# A nanobody against a DUF2314 domain

The surface this nanobody covers belongs to a DUF2314 domain-containing protein from Pseudomonadota. It combines the target's N-terminal segment, which includes a short helix, with neighbouring strands and loops.

Target sequence: MSLAELKTDGWELEDGEARHAEAPTTFEIPPAVERNSLQPGQIVKLMFRIALSDANGEESEHTERMWVIVGGRVGTFYVGTLDNDAGCTNEFKAGLKVVFAPRHVIQIWRES

Starting nanobody: QVQLVESGGGSVQAGGSLRLSCAASGKTFSTYAMGWFRQAPGKEREGVAALGKILGRTYYADSVKGRFTVSLDNAKNTVYLQMNSLKPEDTALYYCAARTYAGGLRSLDELGGYWGQGTQVTVSA

In silico complex, binder last:
């Protein structure tokens, strides 16, 4: 299992733990114990960075916060299924299988 | 399940070209990356080239950059490896692999949840 890298793959997941460490009072994330004990069927929010090229070769970078349904664990990673479409491109649609780590989880869905 | 069948291997003189094909069948909608690995006698298997189906990005091992091109025909679920300027050190059994998650292409060591049987490429001096 390997994670996407922006330079090579055109997209990556942003490290939510790193973002929290930089701004602990304004960028809050779920406790590590919860992020490390996700169960199948739980829904989490991840931050996607996506680099897109237009017809002229001009690159633009987009950040999308998208929901992912947790499927299971493989080693130190989770595999989940994208639950919504990206706004910036048609290539990130619901149903896409995504590999992520606990550090990437910025929110856990809760019913109200 | 996904099945992979390679073809196009053979013998060629150094400086020549070959084009490998890998036809995928089965639940191909669940594959997000495909690529090529090779193994020479007495050596470990190494990644050669990979293509991510989501954004169409490609990755190449340093030893083949500029000489090899990976491409995909979505309508046929077939990935190709165009090998130009072949060298004797390219001699190997070439395997196709496919992966069922949208991950990184750089490592090439975990591309395959599914593997083909391999096709031999022999490059004579």

All structures and binding outcomes here are computational estimates, and none has been measured. Numbering runs sequentially along each chain, without an antibody numbering scheme. Substitutions are always in the binder, and each variant is compared with the working design, the best so far.

## CDR2 and the surface around target Trp11

What happens with methionine in place of Leu55 and lysine in place of Arg57, both in CDR2?

Result: The variant is predicted to bind far worse, and the starting design stays. Leu55 lies against target Gly10, Trp11, Glu91 and Phe92. Arg57 rests on target Asp9 and Gly10, hydrogen-bonds to the Ala51 backbone and forms a salt bridge with Glu59. The variant has no reliable pose, so these seemingly mild changes may sacrifice leucine's branched shape or arginine's spread of hydrogen-bond donors.

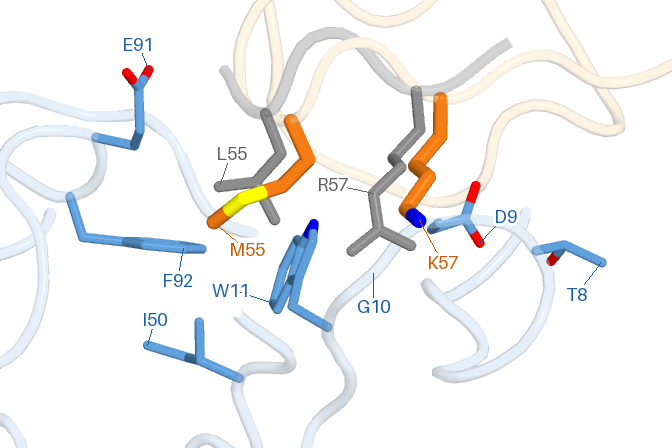
Methionine at 55 and lysine at 57 near target Gly10, Trp11 and Phe92, with old side chains gray, new ones orange and target residues blue. The close-ups each come from a single predicted structure, whose polar contacts are dashed; the discussion ignores those that don't recur across predictions.

How about arginine in place of Leu55, isoleucine in place of Thr58 and, in CDR3, methionine in place of Arg106?

Result: The calculation strongly disfavors the set and yields no dependable pose. Thr58 and Arg106 only graze the target's helix. The likelier cost is putting a charge where Leu55 meets aromatic rings.

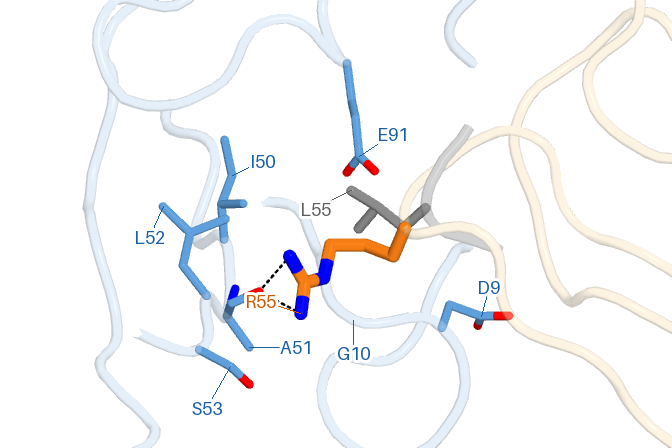
Arginine at 55 with target Asp9, Gly10, Ile50 and Glu91.

## CDR3 between the target's strand and N-terminus

What follows from valine in place of Tyr101 and glycine in place of Ser107?

Result: This variant is expected to be a stronger binder and becomes the working design. Tyr101 lies against target Met1, Lys97 and Val99 and hydrogen-bonds to the Ser2 backbone, whereas valine nestles against Val79, Lys97 and Val98. Gly107 makes a backbone hydrogen bond to target Ser2, which serine only brushes, and binder Ala102 gains backbone pairing with target Val99. Smaller side chains may let the loop sit closer.

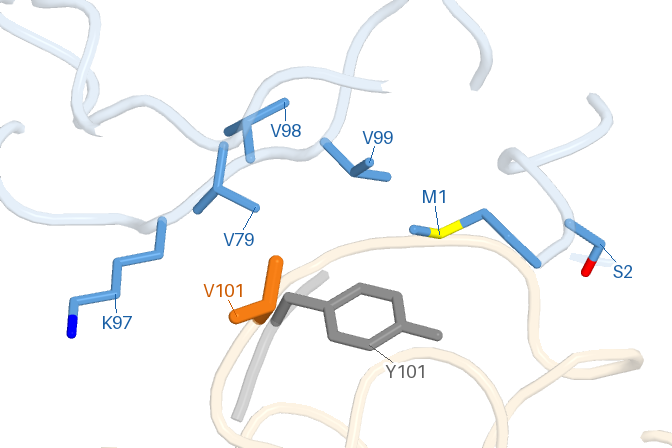
Valine at 101 with target Val79, Lys97, Val98 and Val99.

Now take aspartate in place of Ala102 and leucine in place of Gly107. How does the complex respond?

Result: The pair is predicted to destabilize it severely. Ala102 sits against target Trp11 and Leu96 while pairing with the Lys97 and Val99 backbones, a poor setting for a charge. Leucine may also disturb Gly107's bond to target Ser2, but the variant's pose is too uncertain to tell.

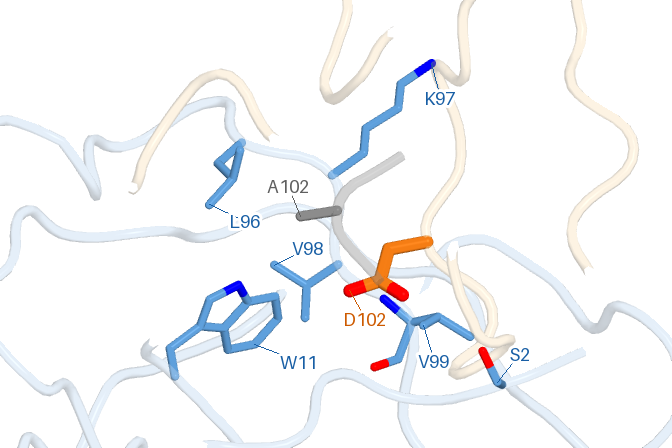
Aspartate at 102, overlaid on the earlier pose, with target Trp11, Leu96 and Lys97.

What of glycine in place of Leu55 and tyrosine in place of Gly104?

Result: A far weaker binder is expected, with no convincing pose. Glycine removes the side chain that covers target Trp11, Ile50 and Phe92. Tyrosine adds a ring where Gly104 pairs with the backbone of target Ser2. Either could be responsible.

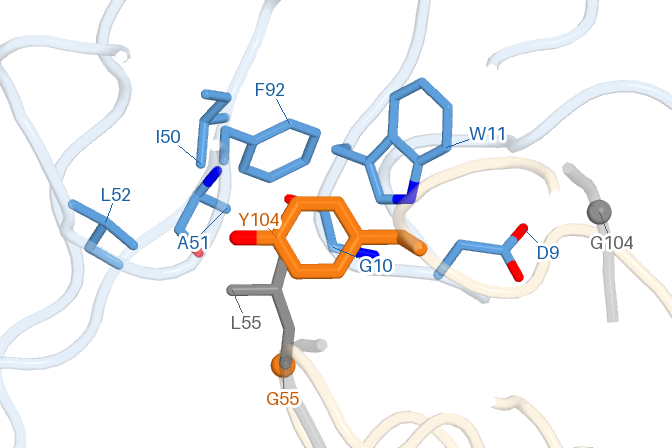
Glycine at 55 and tyrosine at 104, overlaid on the earlier pose, with target Trp11, Ile50 and Phe92.

Suppose we put arginine in place of Gly104 and histidine in place of Leu105?

Result: Binding is predicted to be greatly impaired, and no clear pose emerges. The original residues bond through their backbones to target Ser2 and Asp9, respectively, and Leu105 also leans on Asp9. The new side chains may prevent that loop shape.

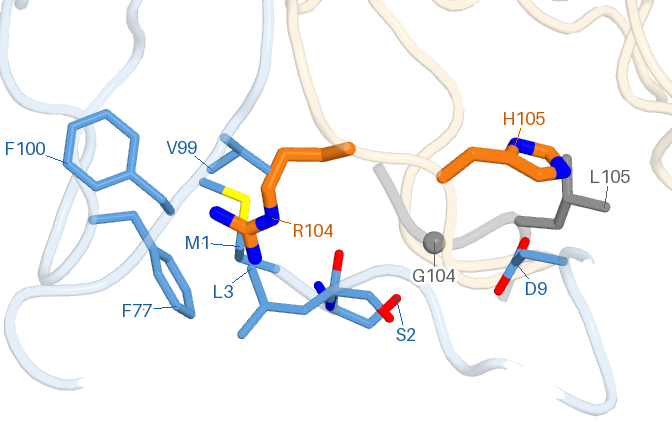
Arginine at 104 and histidine at 105, overlaid on the earlier pose, with target Ser2, Leu3 and Asp9.

And threonine in place of Gly103, with phenylalanine in place of Leu105?

Result: This pair is heavily disfavored by the calculation, with no settled pose. Gly103 lightly touches target Ser2, Leu3, Ala4, Asp9, Trp11 and Val99, which suggests little room for threonine. Phenylalanine may also upset the hold of position 105 on target Asp9.

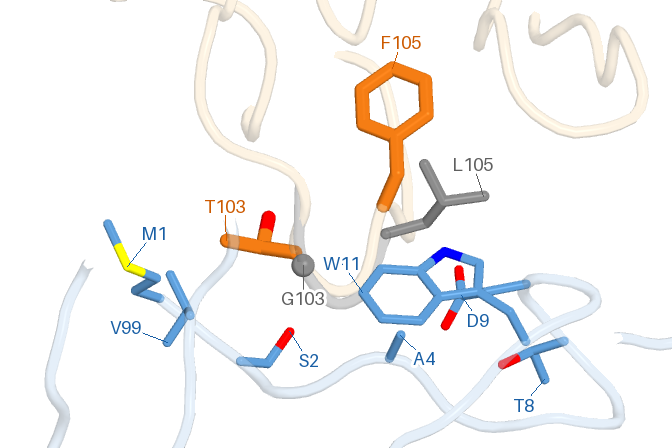
Threonine at 103 and phenylalanine at 105 with target Ser2, Ala4, Asp9 and Trp11.

## The rim of the interface

What comes of arginine in place of Ile54 in CDR2 and glycine in place of Arg106 in CDR3?

Result: The variant is predicted to bind better, and both substitutions are carried forward. Ile54 contacts target Glu91, Phe92 and Leu96, while arginine keeps only Glu91, whose negative charge may suit it. Glycine gives up Arg106's salt bridge with target Glu5 and just skims Asp9. Binder Arg57 and Tyr59 gain hydrogen bonds to the target's Lys7 backbone and Asp9, respectively, but other contacts go, including Gly107's bond to target Ser2. This exchange does not clearly explain the gain.

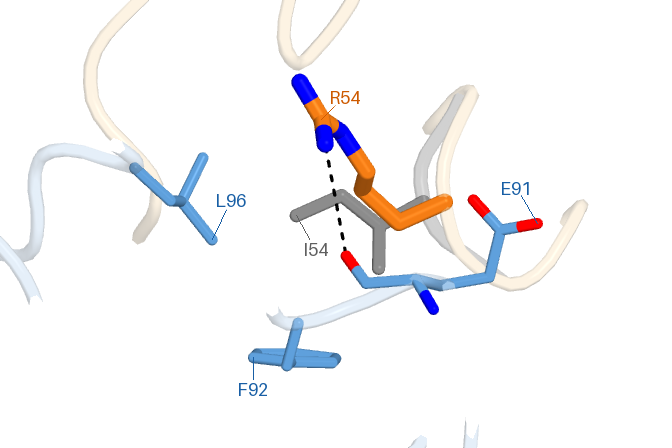
Arginine at 54 with target Glu91, Phe92 and Leu96.

Consider isoleucine in place of Thr31 in CDR1, with glutamate in place of Thr100 and alanine in place of Gly112 in CDR3. What changes?

Result: The calculation favors the trio, which joins the working design. Thr100 only grazes target Leu96 and Lys97, whereas glutamate forms a salt bridge with Lys97. Positions 31 and 112 make no steady contact before or after. Binder Leu111 now reaches target Met1 and Val74, while the recent hydrogen bonds from Arg57 and Tyr59 disappear. The charge pair is a plausible contributor, though it is not tested alone.

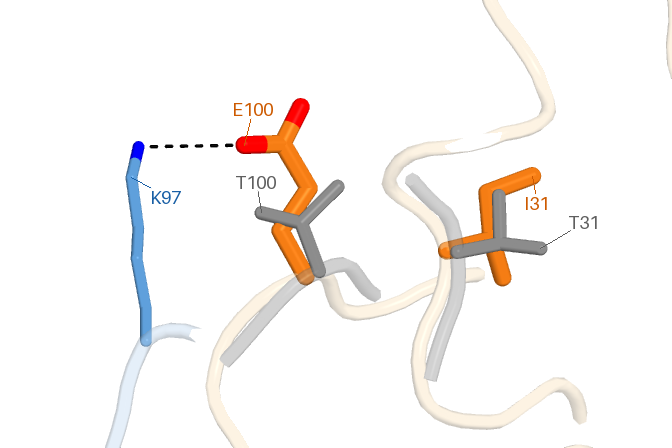
The substitutions to glutamate at 100 and isoleucine at 31, with target Lys97.

Where does arginine in place of Leu105, with isoleucine in place of Leu111, leave us?

Result: The variant is expected to be a much weaker binder. Arginine keeps the backbone bond to target Asp9, but isoleucine loses Leu111's contacts with target Met1 and Val74. Binder Val101 also leaves target Val98, and binder Glu110 leaves Met1, suggesting looser packing along CDR3.

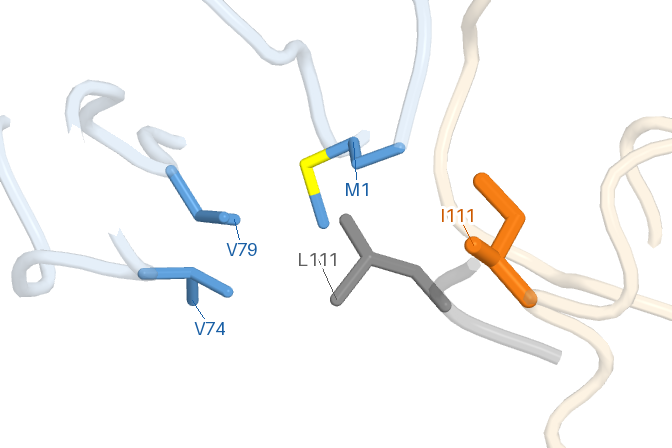
Isoleucine at 111 with target Met1, Val74 and Val79.

What about glutamate in place of Tyr59 in CDR2 and serine in place of Leu111?

Result: These are predicted to impair binding, so neither is kept. Tyr59 only brushes target Thr8, while glutamate brings a negative charge close to target Asp9. Serine keeps target Met1 but loses Val74, and binder Glu110 loses its hold on target Met1 and Ser2. Repulsion and reduced packing may both contribute.

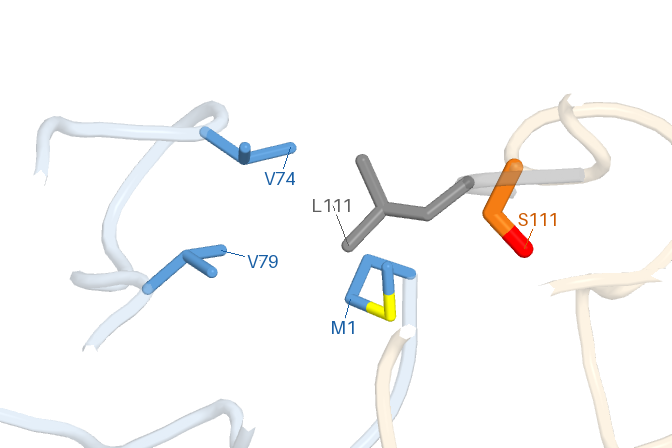
Serine at 111 with target Met1, Val74 and Val79.

## Along CDR3 and across to CDR2

How does the design fare with serine in place of Gly104 and asparagine in place of Leu105?

Result: It is predicted to bind far worse. The backbone bonds to target Ser2 and Asp9 both survive, and serine even adds packing against Ser2. Only binder Glu110's contact with target Met1 is lost, so the contacts do not explain so large a drop.

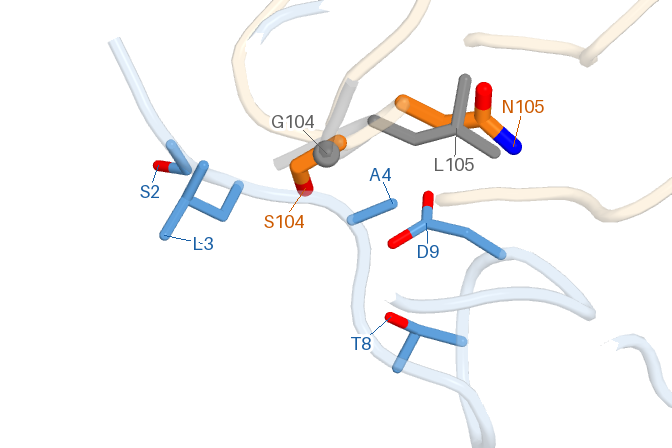
Serine at 104 and asparagine at 105 with target Ser2, Leu3 and Asp9.

What if we have tyrosine in place of Gly104 and tyrosine in place of Glu110?

Result: The calculation strongly disfavors this and finds no trustworthy pose. Both original residues bond to the backbone of target Ser2, and Glu110 also lies against target Met1. Every replacement of Gly104, large or small, belongs to a disfavored variant, hinting that this turn needs glycine's backbone freedom.

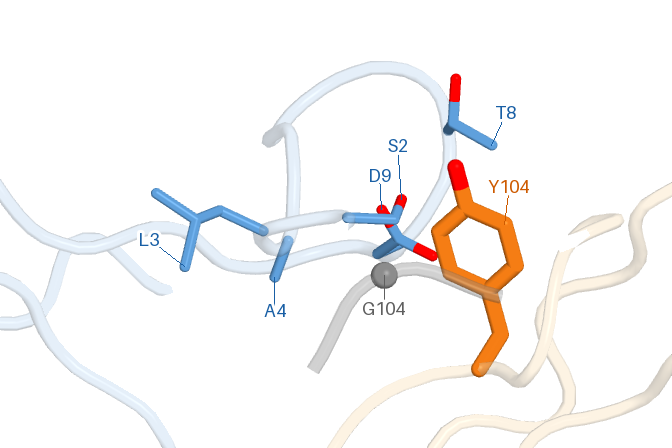
Tyrosine at 104, overlaid on the earlier pose, with target Ser2, Leu3 and Ala4.

Take glutamine in place of Val101 and tyrosine in place of Leu105. What is the effect?

Result: The complex is predicted to be greatly destabilized, with no well-defined pose. Val101 sits among target Val79, Lys97, Val98 and Val99, a largely nonpolar patch that may suit glutamine poorly. Tyrosine could also disrupt Leu105's backbone bond to target Asp9.

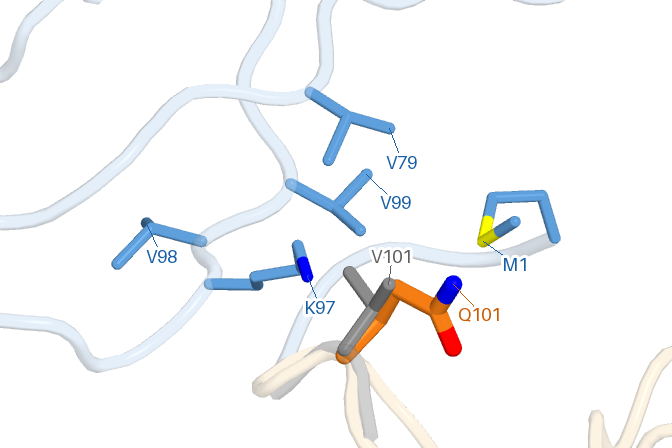
Glutamine at 101 with target Val79, Lys97, Val98 and Val99.

And with leucine in place of Arg57 and valine in place of Ala102?

Result: A much weaker binder is expected, and its placement is uncertain. Leucine cannot reproduce Arg57's salt bridge to target Glu59 or its bond to the Ala51 backbone. Valine may be too bulky where Ala102 fits against target Trp11, Leu96 and Val98.

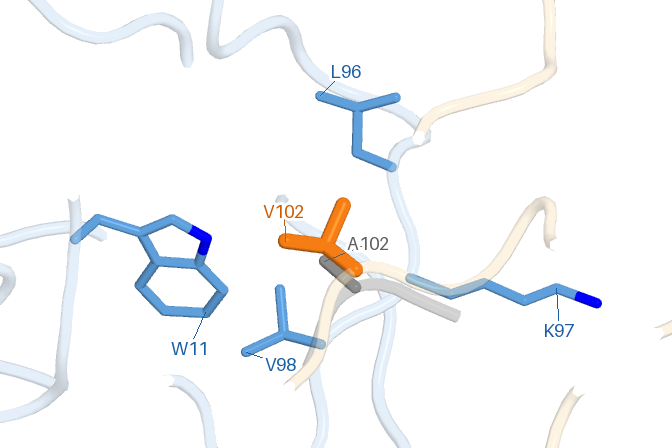
Valine at 102 with target Trp11, Leu96, Lys97 and Val98.

What happens with serine in place of Arg99 and aspartate in place of Gly113, at either end of CDR3?

Result: The pair is predicted to improve binding and enters the working design. Binder Arg99 only grazes target Ser2 and Val99, and neither new residue makes steady contact. Yet binder Gly106 and Gly107 now pair with the backbone of target Met1, and binder Glu110 trades its bond to the target's Ser2 backbone for one to that side chain. Binder Glu110 and Leu111 stop packing against Met1. The benefit seems indirect, perhaps through a reshaped loop.

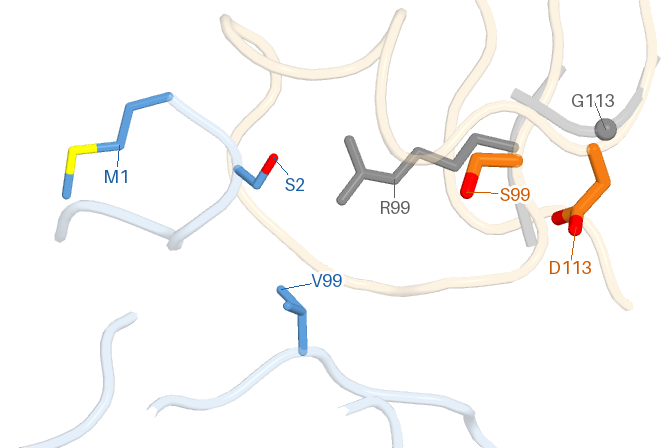
Serine at 99 and aspartate at 113 with target Met1, Ser2 and Val99.

What do lysine in place of Arg54 and glutamate in place of Leu55 bring?

Result: The variant is predicted to bind much worse and has no credible pose. Arg54 rests on target Glu91 and bonds to its backbone, which lysine may not match. Glutamate puts a charge against target Trp11 and Phe92, near acidic Glu91. As with the other replacements of Leu55, a snug nonpolar fit is probably lost.

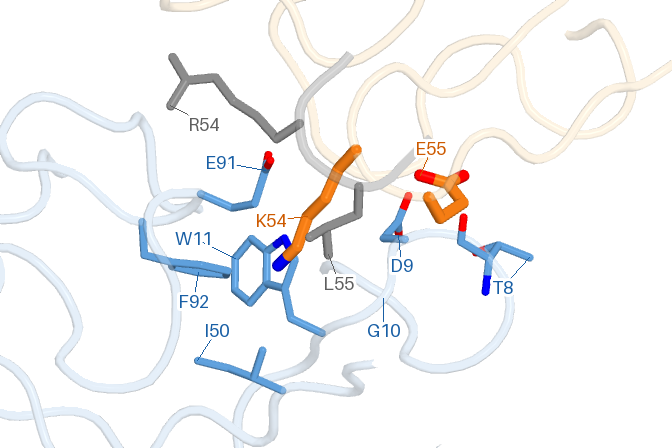
Lysine at 54 and glutamate at 55 with target Trp11, Glu91 and Phe92.

## The interface as a whole

The best design is the one that gains Ser99 and Asp113, and it also carries Ile31, Arg54, Glu100, Val101, Gly106, Gly107 and Ala112. It is predicted to bind far better than the starting nanobody, with a confidently modelled interface.

Final nanobody: QVQLVESGGGSVQAGGSLRLSCAASGKTFSIYAMGWFRQAPGKEREGVAALGKRLGRTYYADSVKGRFTVSLDNAKNTVYLQMNSLKPEDTALYYCAASEVAGGLGGLDELADYWGQGTQVTVSA

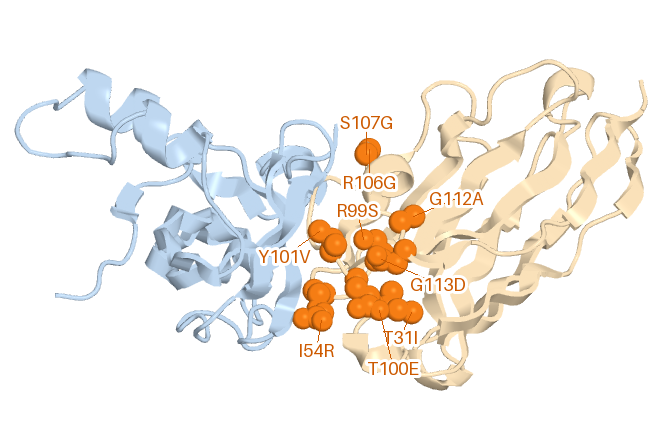
The final complex, with the target pale blue, the binder pale orange and side chains that differ from the start as orange spheres.

What does this target want from a binder? Substitutions always come in groups here, so preferences at single positions are inferences.

The predictions favor a compact nonpolar centre, with binder Leu55 against target Trp11 and Phe92, Val101 against target Val79 and Val98, and Ala102 pairing with the backbone of the target's strand. Around it they favor complementary charges: binder Arg57 with target Glu59, Glu100 with target Lys97, and Arg54 beside target Glu91.

Along the target's N-terminal segment, they favor backbone hydrogen bonds from a glycine-rich CDR3, with glycine at 103, 104, 106 and 107 and leucine at 105. Binder Glu110 and Leu111 support this loop from the side.

They disfavor variants that replace Leu55, Arg57, Gly104, Leu105 or Leu111, even with similar residues. They also argue against charge or bulk at 102, a polar side chain at 101, and an acidic residue at binder position 59, close to target Asp9.